# Reshaping a nanobody against a Clostridium integrase

An arginine, long and positively charged, stands on a helix amid the largely hydrophobic patch we are going to look at. The patch belongs to our target, an integrase from Clostridium, or possibly one domain of it, and our binder is a nanobody.

The target sequence: MPIVIGKEKDDDDRLYVTFNYTHDRVERIKRIEGHKWNAIKKHWSIPNNREAIDKIVLTFYDEEVMLDASLI

The starting nanobody: QVQLVESGGGLVQAGGSLRLSCAASGRSFGALGMGWFRQAPGKEREFVAAIILVPGRDYYADSVKGRFTISRDNAKNTVYLQMNSLKPEDTAVYYCAATNRTSRRGGPEEKYAYWGQGTQVTVSS

Predicted starting complex, target first:
Amino acid sequence: MPIVIGKEKDDDDRLYVTFNYTHDRVERIKRIEGHKWNAIKKHWSIPNNREAIDKIVLTFYDEEVMLDASLI
Amino acid sequence: QVQLVESGGGLVQAGGSLRLSCAASGRSFGALGMGWFRQAPGKEREFVAAIILVPGRDYYADSVKGRFTISRDNAKNTVYLQMNSLKPEDTAVYYCAATNRTSRRGGPEEKYAYWGQGTQVTVSS
């Protein structure tokens, strides 16, 4: 399953990041400056900017990364 | 939404050069990859070139390798297609396209979700 990035509802300054859990994926998401765990929605979040998206793509270089329709 | 605007088309003599531009408009994040397709009269739209925007890998159709170069402005969601040594068979409407997923293959047009309006390139003999 791909790494999916989309708009965080009700927080214009954040993007959500979702994936099926693996220890490696969690360790990689933690390399993104400004990462946070959203305990209410139970997903990761990152700053809402292109630099953060680019860092996800570089860090998850061996996986498929997809932008959700909410970003489009 | 990703909105794509092509520019730089026109009429050029065989052997000449043109540079096409494709800009994502507005405040969208743009895409994870962008490419160029072309459609000549009476023919199917065909792949020309693509770039994965980070880390900046590029791909070309065999018919344009060595003559065309795709590139990106480092600061913007804008890609360019530098077309050198143009031939009459390069005459077509050129379309910019964008994808919302990373793919290691430039390729089939079904992977591209967003399309520009096209710009005409005409190469006279």

Every structure here is computed, and so is every verdict on whether binding goes up, goes down or holds steady. Numbering runs sequentially along each chain, without any antibody scheme.

That arginine is the target's R50. At the start, the backbone of the binder's A31 hydrogen-bonds to it, while F29, also in CDR1, lies against target N49, R50, I53 and L71. The binder's L32 meets target V65 and L67. From CDR2, V54 and P55 rest on target L58. CDR3 follows a target strand, with binder N100 and T102 bonding to the backbone of L67 and V65, and binder Y114 leans on target I72.

Each variant is built on the best design so far and compared with it. Substitutions are always in the binder.

## 1. N100->Y/S103->T

This CDR3 pair is predicted to boost binding. Y100 gives up asparagine's side-chain hydrogen bond to target L67, but keeps the backbone bond and lays its ring against L67 as well as I72. T103, like the serine, has no lasting contact, while binder K111 gains a salt bridge to target E64. The extra hydrophobic contact may help, though we cannot divide the credit. We keep both substitutions.

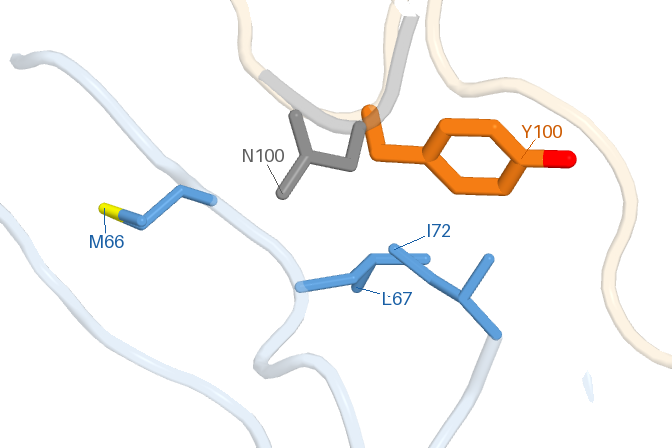
N100->Y beside target M66, L67 and I72, with the old side chain in gray, the new one in orange and the target's residues in blue. These views use one predicted model apiece and draw its polar contacts as dashes; only those that persist from model to model count as bonds in the text.

## 2. I52->L/Y100->W

The variant with I52->L and Y100->W comes out behind in the prediction. Tryptophan retains the backbone bond to target L67 and the contact with I72, but no longer nestles against L67. In CDR2, L52 loses isoleucine's faint touch on target V57. Either loss could matter, and we take neither substitution forward.

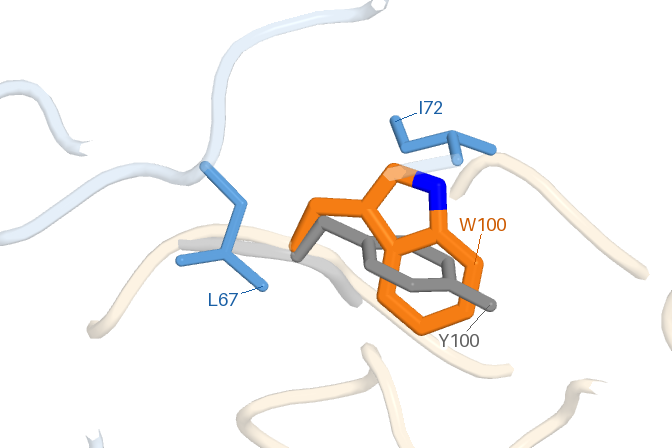
Y100->W next to target L67 and I72.

## 3. Y100->R

On its own, Y100->R is predicted to diminish binding sharply. The complex can no longer be placed reliably, so we have no new contacts to read. Tyrosine lay against target L67 and I72, and a charged group is plausibly a poor partner for those hydrocarbon side chains. Y100 stays.

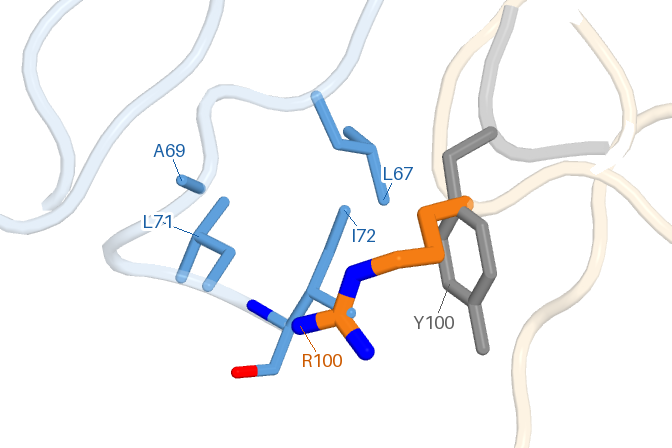
Y100->R laid onto the earlier design's pose, with target L67, A69, L71 and I72.

## 4. R101->W/T102->A

Changing these CDR3 neighbors to W101 and A102 is computed to be favorable. Arginine's salt bridge to target E64 goes, and tryptophan spreads over target P2 as well as M66. Alanine lacks the hydroxyl that bonded to the backbone of target V65, yet preserves the backbone-to-backbone bond and the contact with V57. A broad ring on nonpolar surface may repay the polar losses, but the substitutions are only tested together. Both join the best design so far.

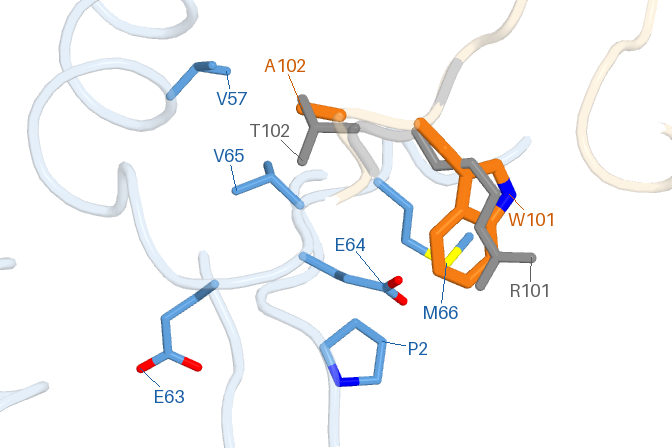
R101->W/T102->A among target P2, V57, E64, V65 and M66.

## 5. A102->I

A102->I is predicted to be very harmful, and no dependable binding geometry emerges. Alanine sat against target V57 while its backbone bonded to V65. Threonine also fitted here, so the likely problem is isoleucine's greater bulk, which could push the two backbones apart. We stay with alanine.

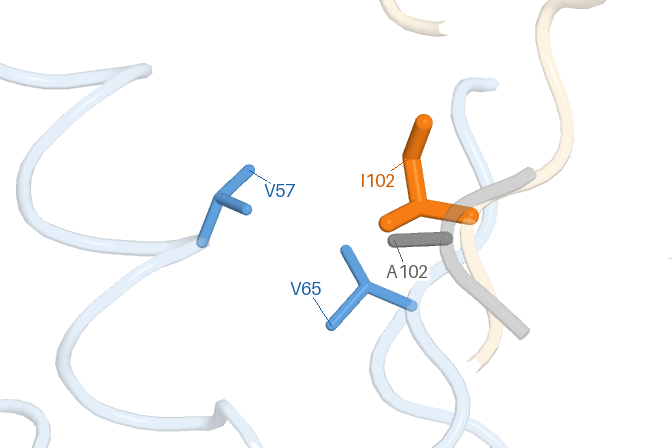
A102->I beside target V57 and V65.

## 6. G30->N/Y100->E

The prediction puts G30->N/Y100->E far behind, with the nanobody's position left uncertain. In CDR1, G30 had a backbone hydrogen bond to target R50, and asparagine may not suit the same loop shape. Glutamate, meanwhile, would bring a charge to target L67 and I72. We cannot separate these explanations, and the pair is dropped.

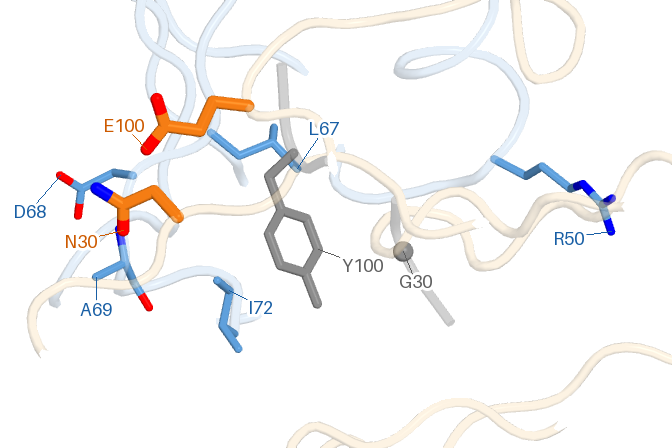
G30->N/Y100->E with target R50, L67, D68 and I72.

## 7. L32->P/I52->L

Together, L32->P and I52->L are computed to be strongly unfavorable. No trustworthy complex results. L32 had reached target V57, V65 and L67, and proline would both shorten that reach and constrain the CDR1 backbone. I52 only grazed V57, but its replacement also appeared in variant 2, so it remains under suspicion. Neither is kept.

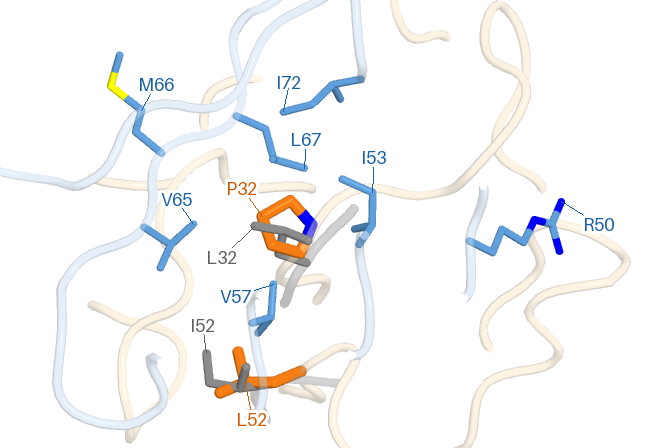
L32->P/I52->L near target I53, V57, V65 and L67.

## 8. F29->V/Y100->N

With F29->V and Y100->N, predicted binding falls steeply, and the docking is too uncertain to interpret. Asparagine at 100 was compatible with the starting interface, which points tentatively to the loss of the CDR1 phenylalanine. Yet F29 only brushes target R50 in the best design so far, so its contacts do not explain the size of the fall. We discard the pair.

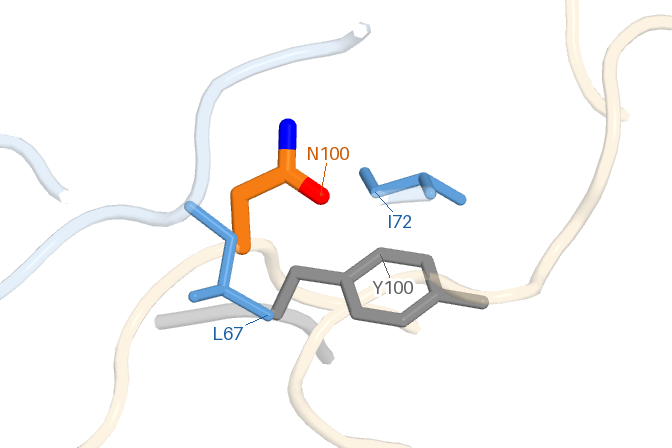
Y100->N beside target L67 and I72.

## 9. A31->I

The CDR1 substitution A31->I is predicted to be helpful. Residue 31 itself makes the same backbone bond to target R50 as before. What changes is its neighborhood: binder G30 loses its bond to R50, and binder F29 settles against target R50, I53 and L71. We can infer that isoleucine acts indirectly, perhaps by favoring a loop shape that seats the phenylalanine. I31 is carried forward.

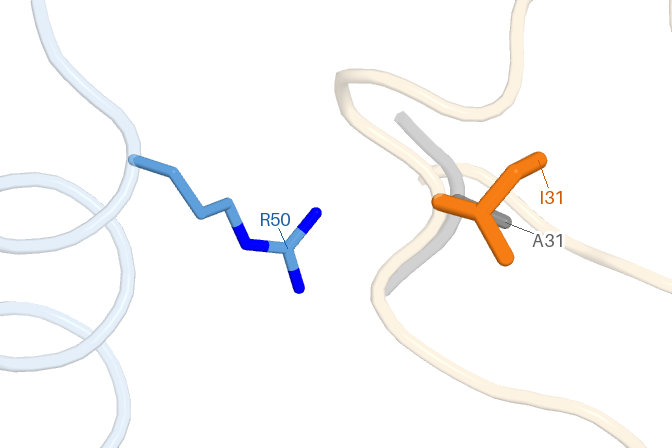
A31->I next to target R50.

## 10. Y100->N/G106->M/A113->I

This CDR3 trio comes out ahead in the prediction. N100 gives up the ring's contact with target L67 and restores the side-chain bond to its backbone. I113 reaches target I72, which alanine did not, while M106 has no persistent partner.

Elsewhere, the backbones of binder S28 and F29 gain bonds to target R50. There are possible costs too: binder K111 loses its salt bridge to target E64, and binder R27 approaches the similarly charged target K7. Better cover of I72 is an appealing explanation, but no substitution is isolated. We keep all three, and the return of N100 adds to our suspicion of F29->V in variant 8.

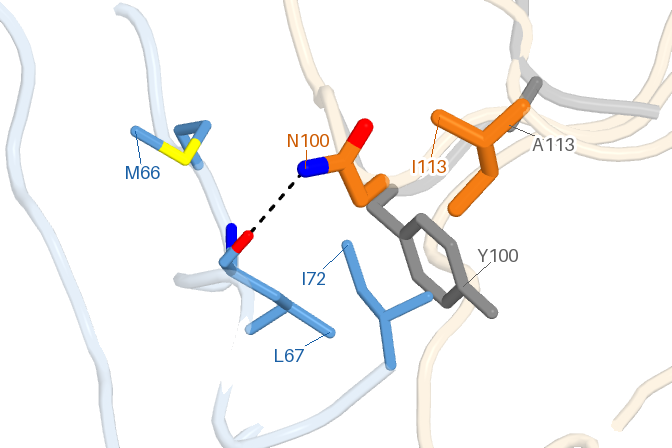
Y100->N/A113->I with target M66, L67 and I72.

## 11. S28->I/G107->S

S28->I/G107->S is predicted to leave binding about the same. In CDR1, residue 28 trades its backbone bond to target R50 for a glancing touch, and CDR3 residue 107 stays clear of the target. Binder R57 also stops resting on target Y61. These losses seem affordable, but with no gain the best design so far stands.

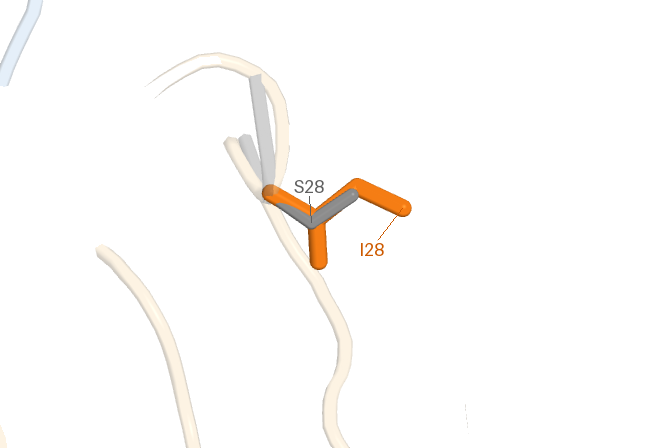
S28->I, with no target residue near enough to draw.

## 12. K111->L

Replacing K111 with leucine is predicted to be harmless. This CDR3 lysine has already lost its salt bridge to target E64, and leucine finds no partner either, which probably explains the indifference. Binder R57 again slips off target Y61 at no evident cost. We leave K111 in place.

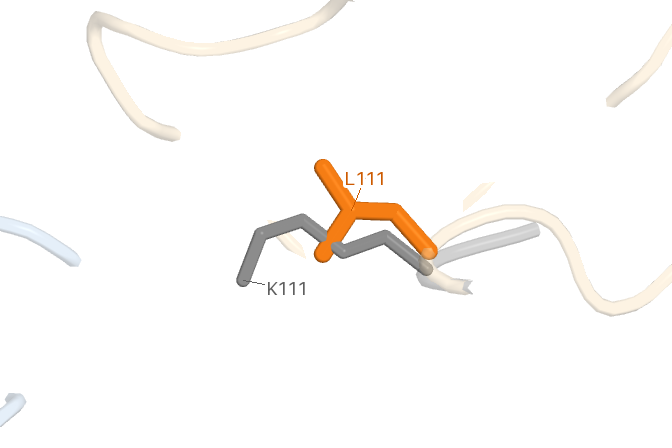
K111->L, with no target residue within drawing range.

## 13. L32->F/Y114->L

For L32->F/Y114->L, the computed effect is highly unfavorable. F32 actually touches more of the target, adding I53 and M66 to V57, V65 and L67, while L114 loses tyrosine's hold on I72. Binder K111 regains target E64 and binder R27 leaves target K7, but binder S28 and R57 lose their contacts with target R50 and Y61.

So a longer list of neighbors need not mean a better fit. The ring at 32 may crowd its site, the missing ring at 114 may be costly, or both. We adopt neither.

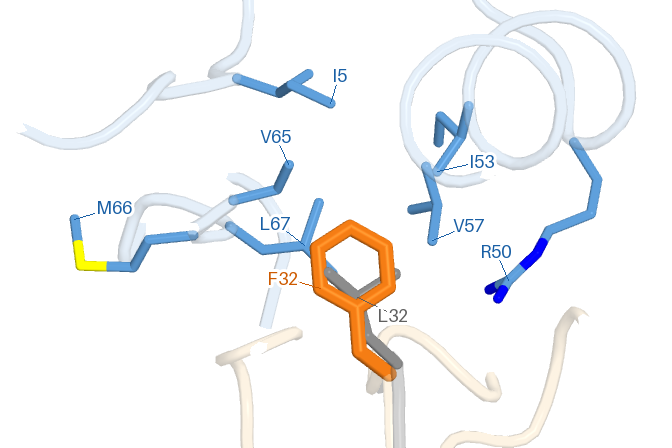
L32->F among target I53, V57, V65, M66 and L67.

## 14. G107->S

Taken alone, G107->S is computed to be neutral. Neither glycine nor serine engages the target in any lasting way, so this part of CDR3 appears to have room for a small polar side chain. The best design so far keeps its glycine.

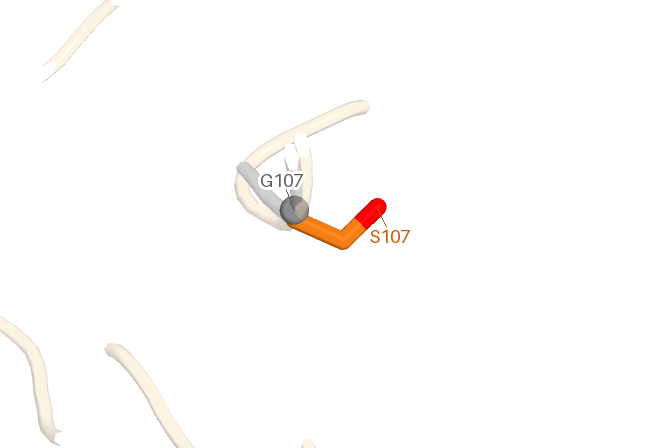
G107->S, with no target residue close enough to show.

## 15. T103->H/Y114->M

These two CDR3 substitutions are predicted to diminish binding greatly. By now T103 hydrogen-bonds to target E64, whereas histidine merely lies against it. M114 makes only slight contact with target I72. Binder W101 picks up a bond to E64 but leaves target P2 and M66, and binder R27 moves away from target K7. The lost nonpolar contacts may be the cost, though we cannot pin it on either substitution. T103 and Y114 remain.

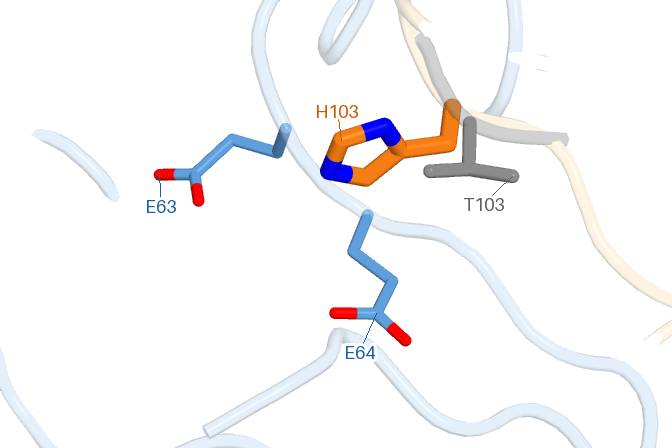
T103->H beside target E63 and E64.

## 16. F29->D/L32->W

The CDR1 pair F29->D/L32->W lands far behind in the prediction, without a credible bound arrangement. F29 had covered target N49, R50, I53 and L71. Aspartate might look like a partner for R50, but it would strip the ring from a largely hydrophobic patch. Tryptophan may also be too large for leucine's place against target V57, V65 and L67. We set both aside.

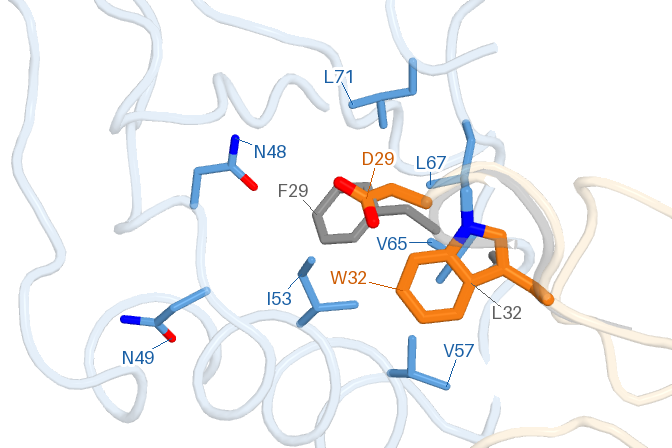
F29->D/L32->W with target N49, I53, V57, V65, L67 and L71.

## 17. S28->I

By itself, S28->I is predicted to make little difference. As in variant 11, the backbone bond to target R50 gives way to a light touch. That bond seems dispensable, perhaps because binder F29 and I31 still hold the arginine. We retain serine.

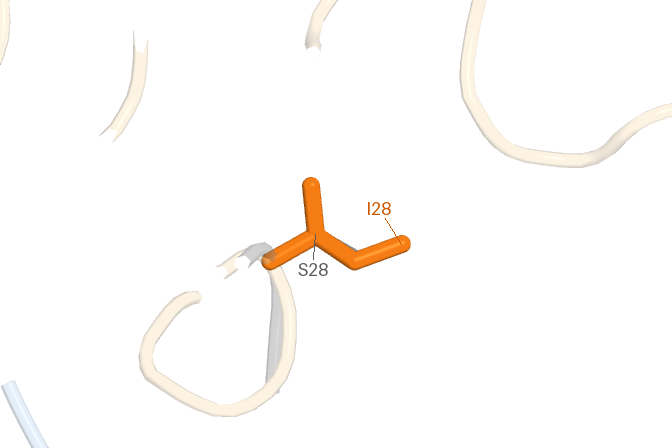
S28->I, with no target residue nearby to draw.

## 18. G30->Q/L32->F/N100->V

This triple substitution is predicted to be severely harmful, and the model cannot settle on a complex. Glutamine adds bulk where G30 skimmed target L67, L71 and I72. Phenylalanine enlarges residue 32, as in variant 13, and valine cannot make asparagine's side-chain bond to the backbone of target L67. Any of these could contribute, and none is kept.

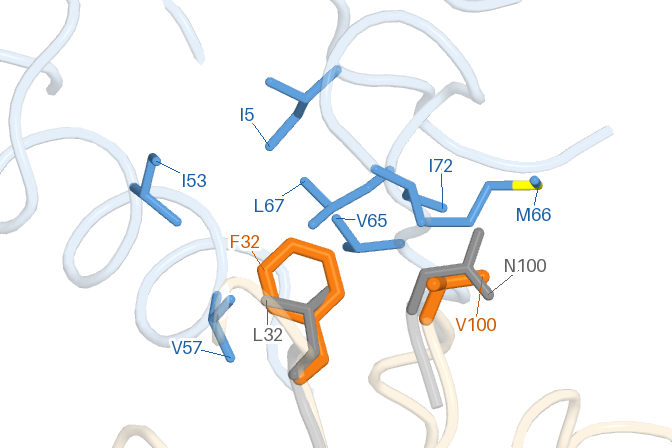
L32->F/N100->V near target I53, V57, V65, L67 and I72.

## What this target wants

Our best design overall is variant 10, which is predicted to bind far better than the start and has a confidently modelled interface. Its net substitutions are A31->I/R101->W/T102->A/S103->T/G106->M/A113->I.

Its sequence: QVQLVESGGGLVQAGGSLRLSCAASGRSFGILGMGWFRQAPGKEREFVAAIILVPGRDYYADSVKGRFTISRDNAKNTVYLQMNSLKPEDTAVYYCAATNWATRRMGPEEKYIYWGQGTQVTVSS

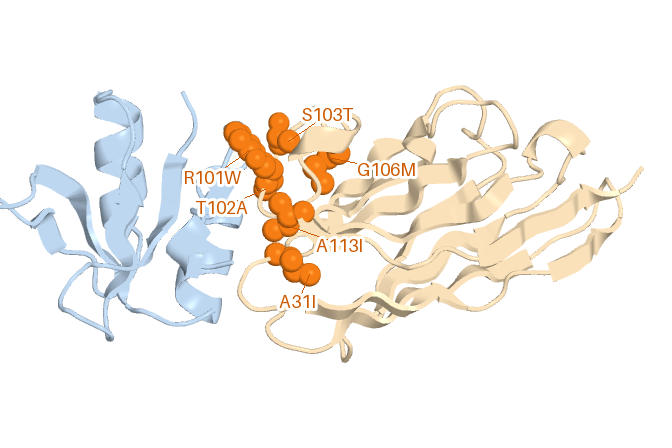
The whole final complex, with the target in pale blue, the binder in pale orange and the side chains that differ from the start as orange spheres.

The predictions favor hydrophobic side chains of the right size, arranged around backbone hydrogen bonds. In the binder's CDR1, that means an aromatic F29 against target I53 and L71, isoleucine at 31, and a medium-sized L32 against target V57, V65 and L67, with the loop's backbone holding target R50. In CDR2, V54 and P55 cover target L58, though no variant tests them.

In CDR3, the predictions favor backbone pairing with target L67 and V65, using an uncharged asparagine or tyrosine at 100 and a small residue at 102. The best design adds W101 over target P2 and M66, T103 bonded to target E64, and I113 and Y114 against target I72, although none of these is tested alone. Binder positions 28, 107 and 111 tolerate the substitutions tried.

The clearest things to avoid are arginine at binder position 100 and isoleucine at 102, each predicted to be very harmful by itself. Every variant that replaces binder F29, G30, L32, I52 or Y114 also falls behind in the prediction, but always with another substitution present, so treat those positions as ones to change with caution.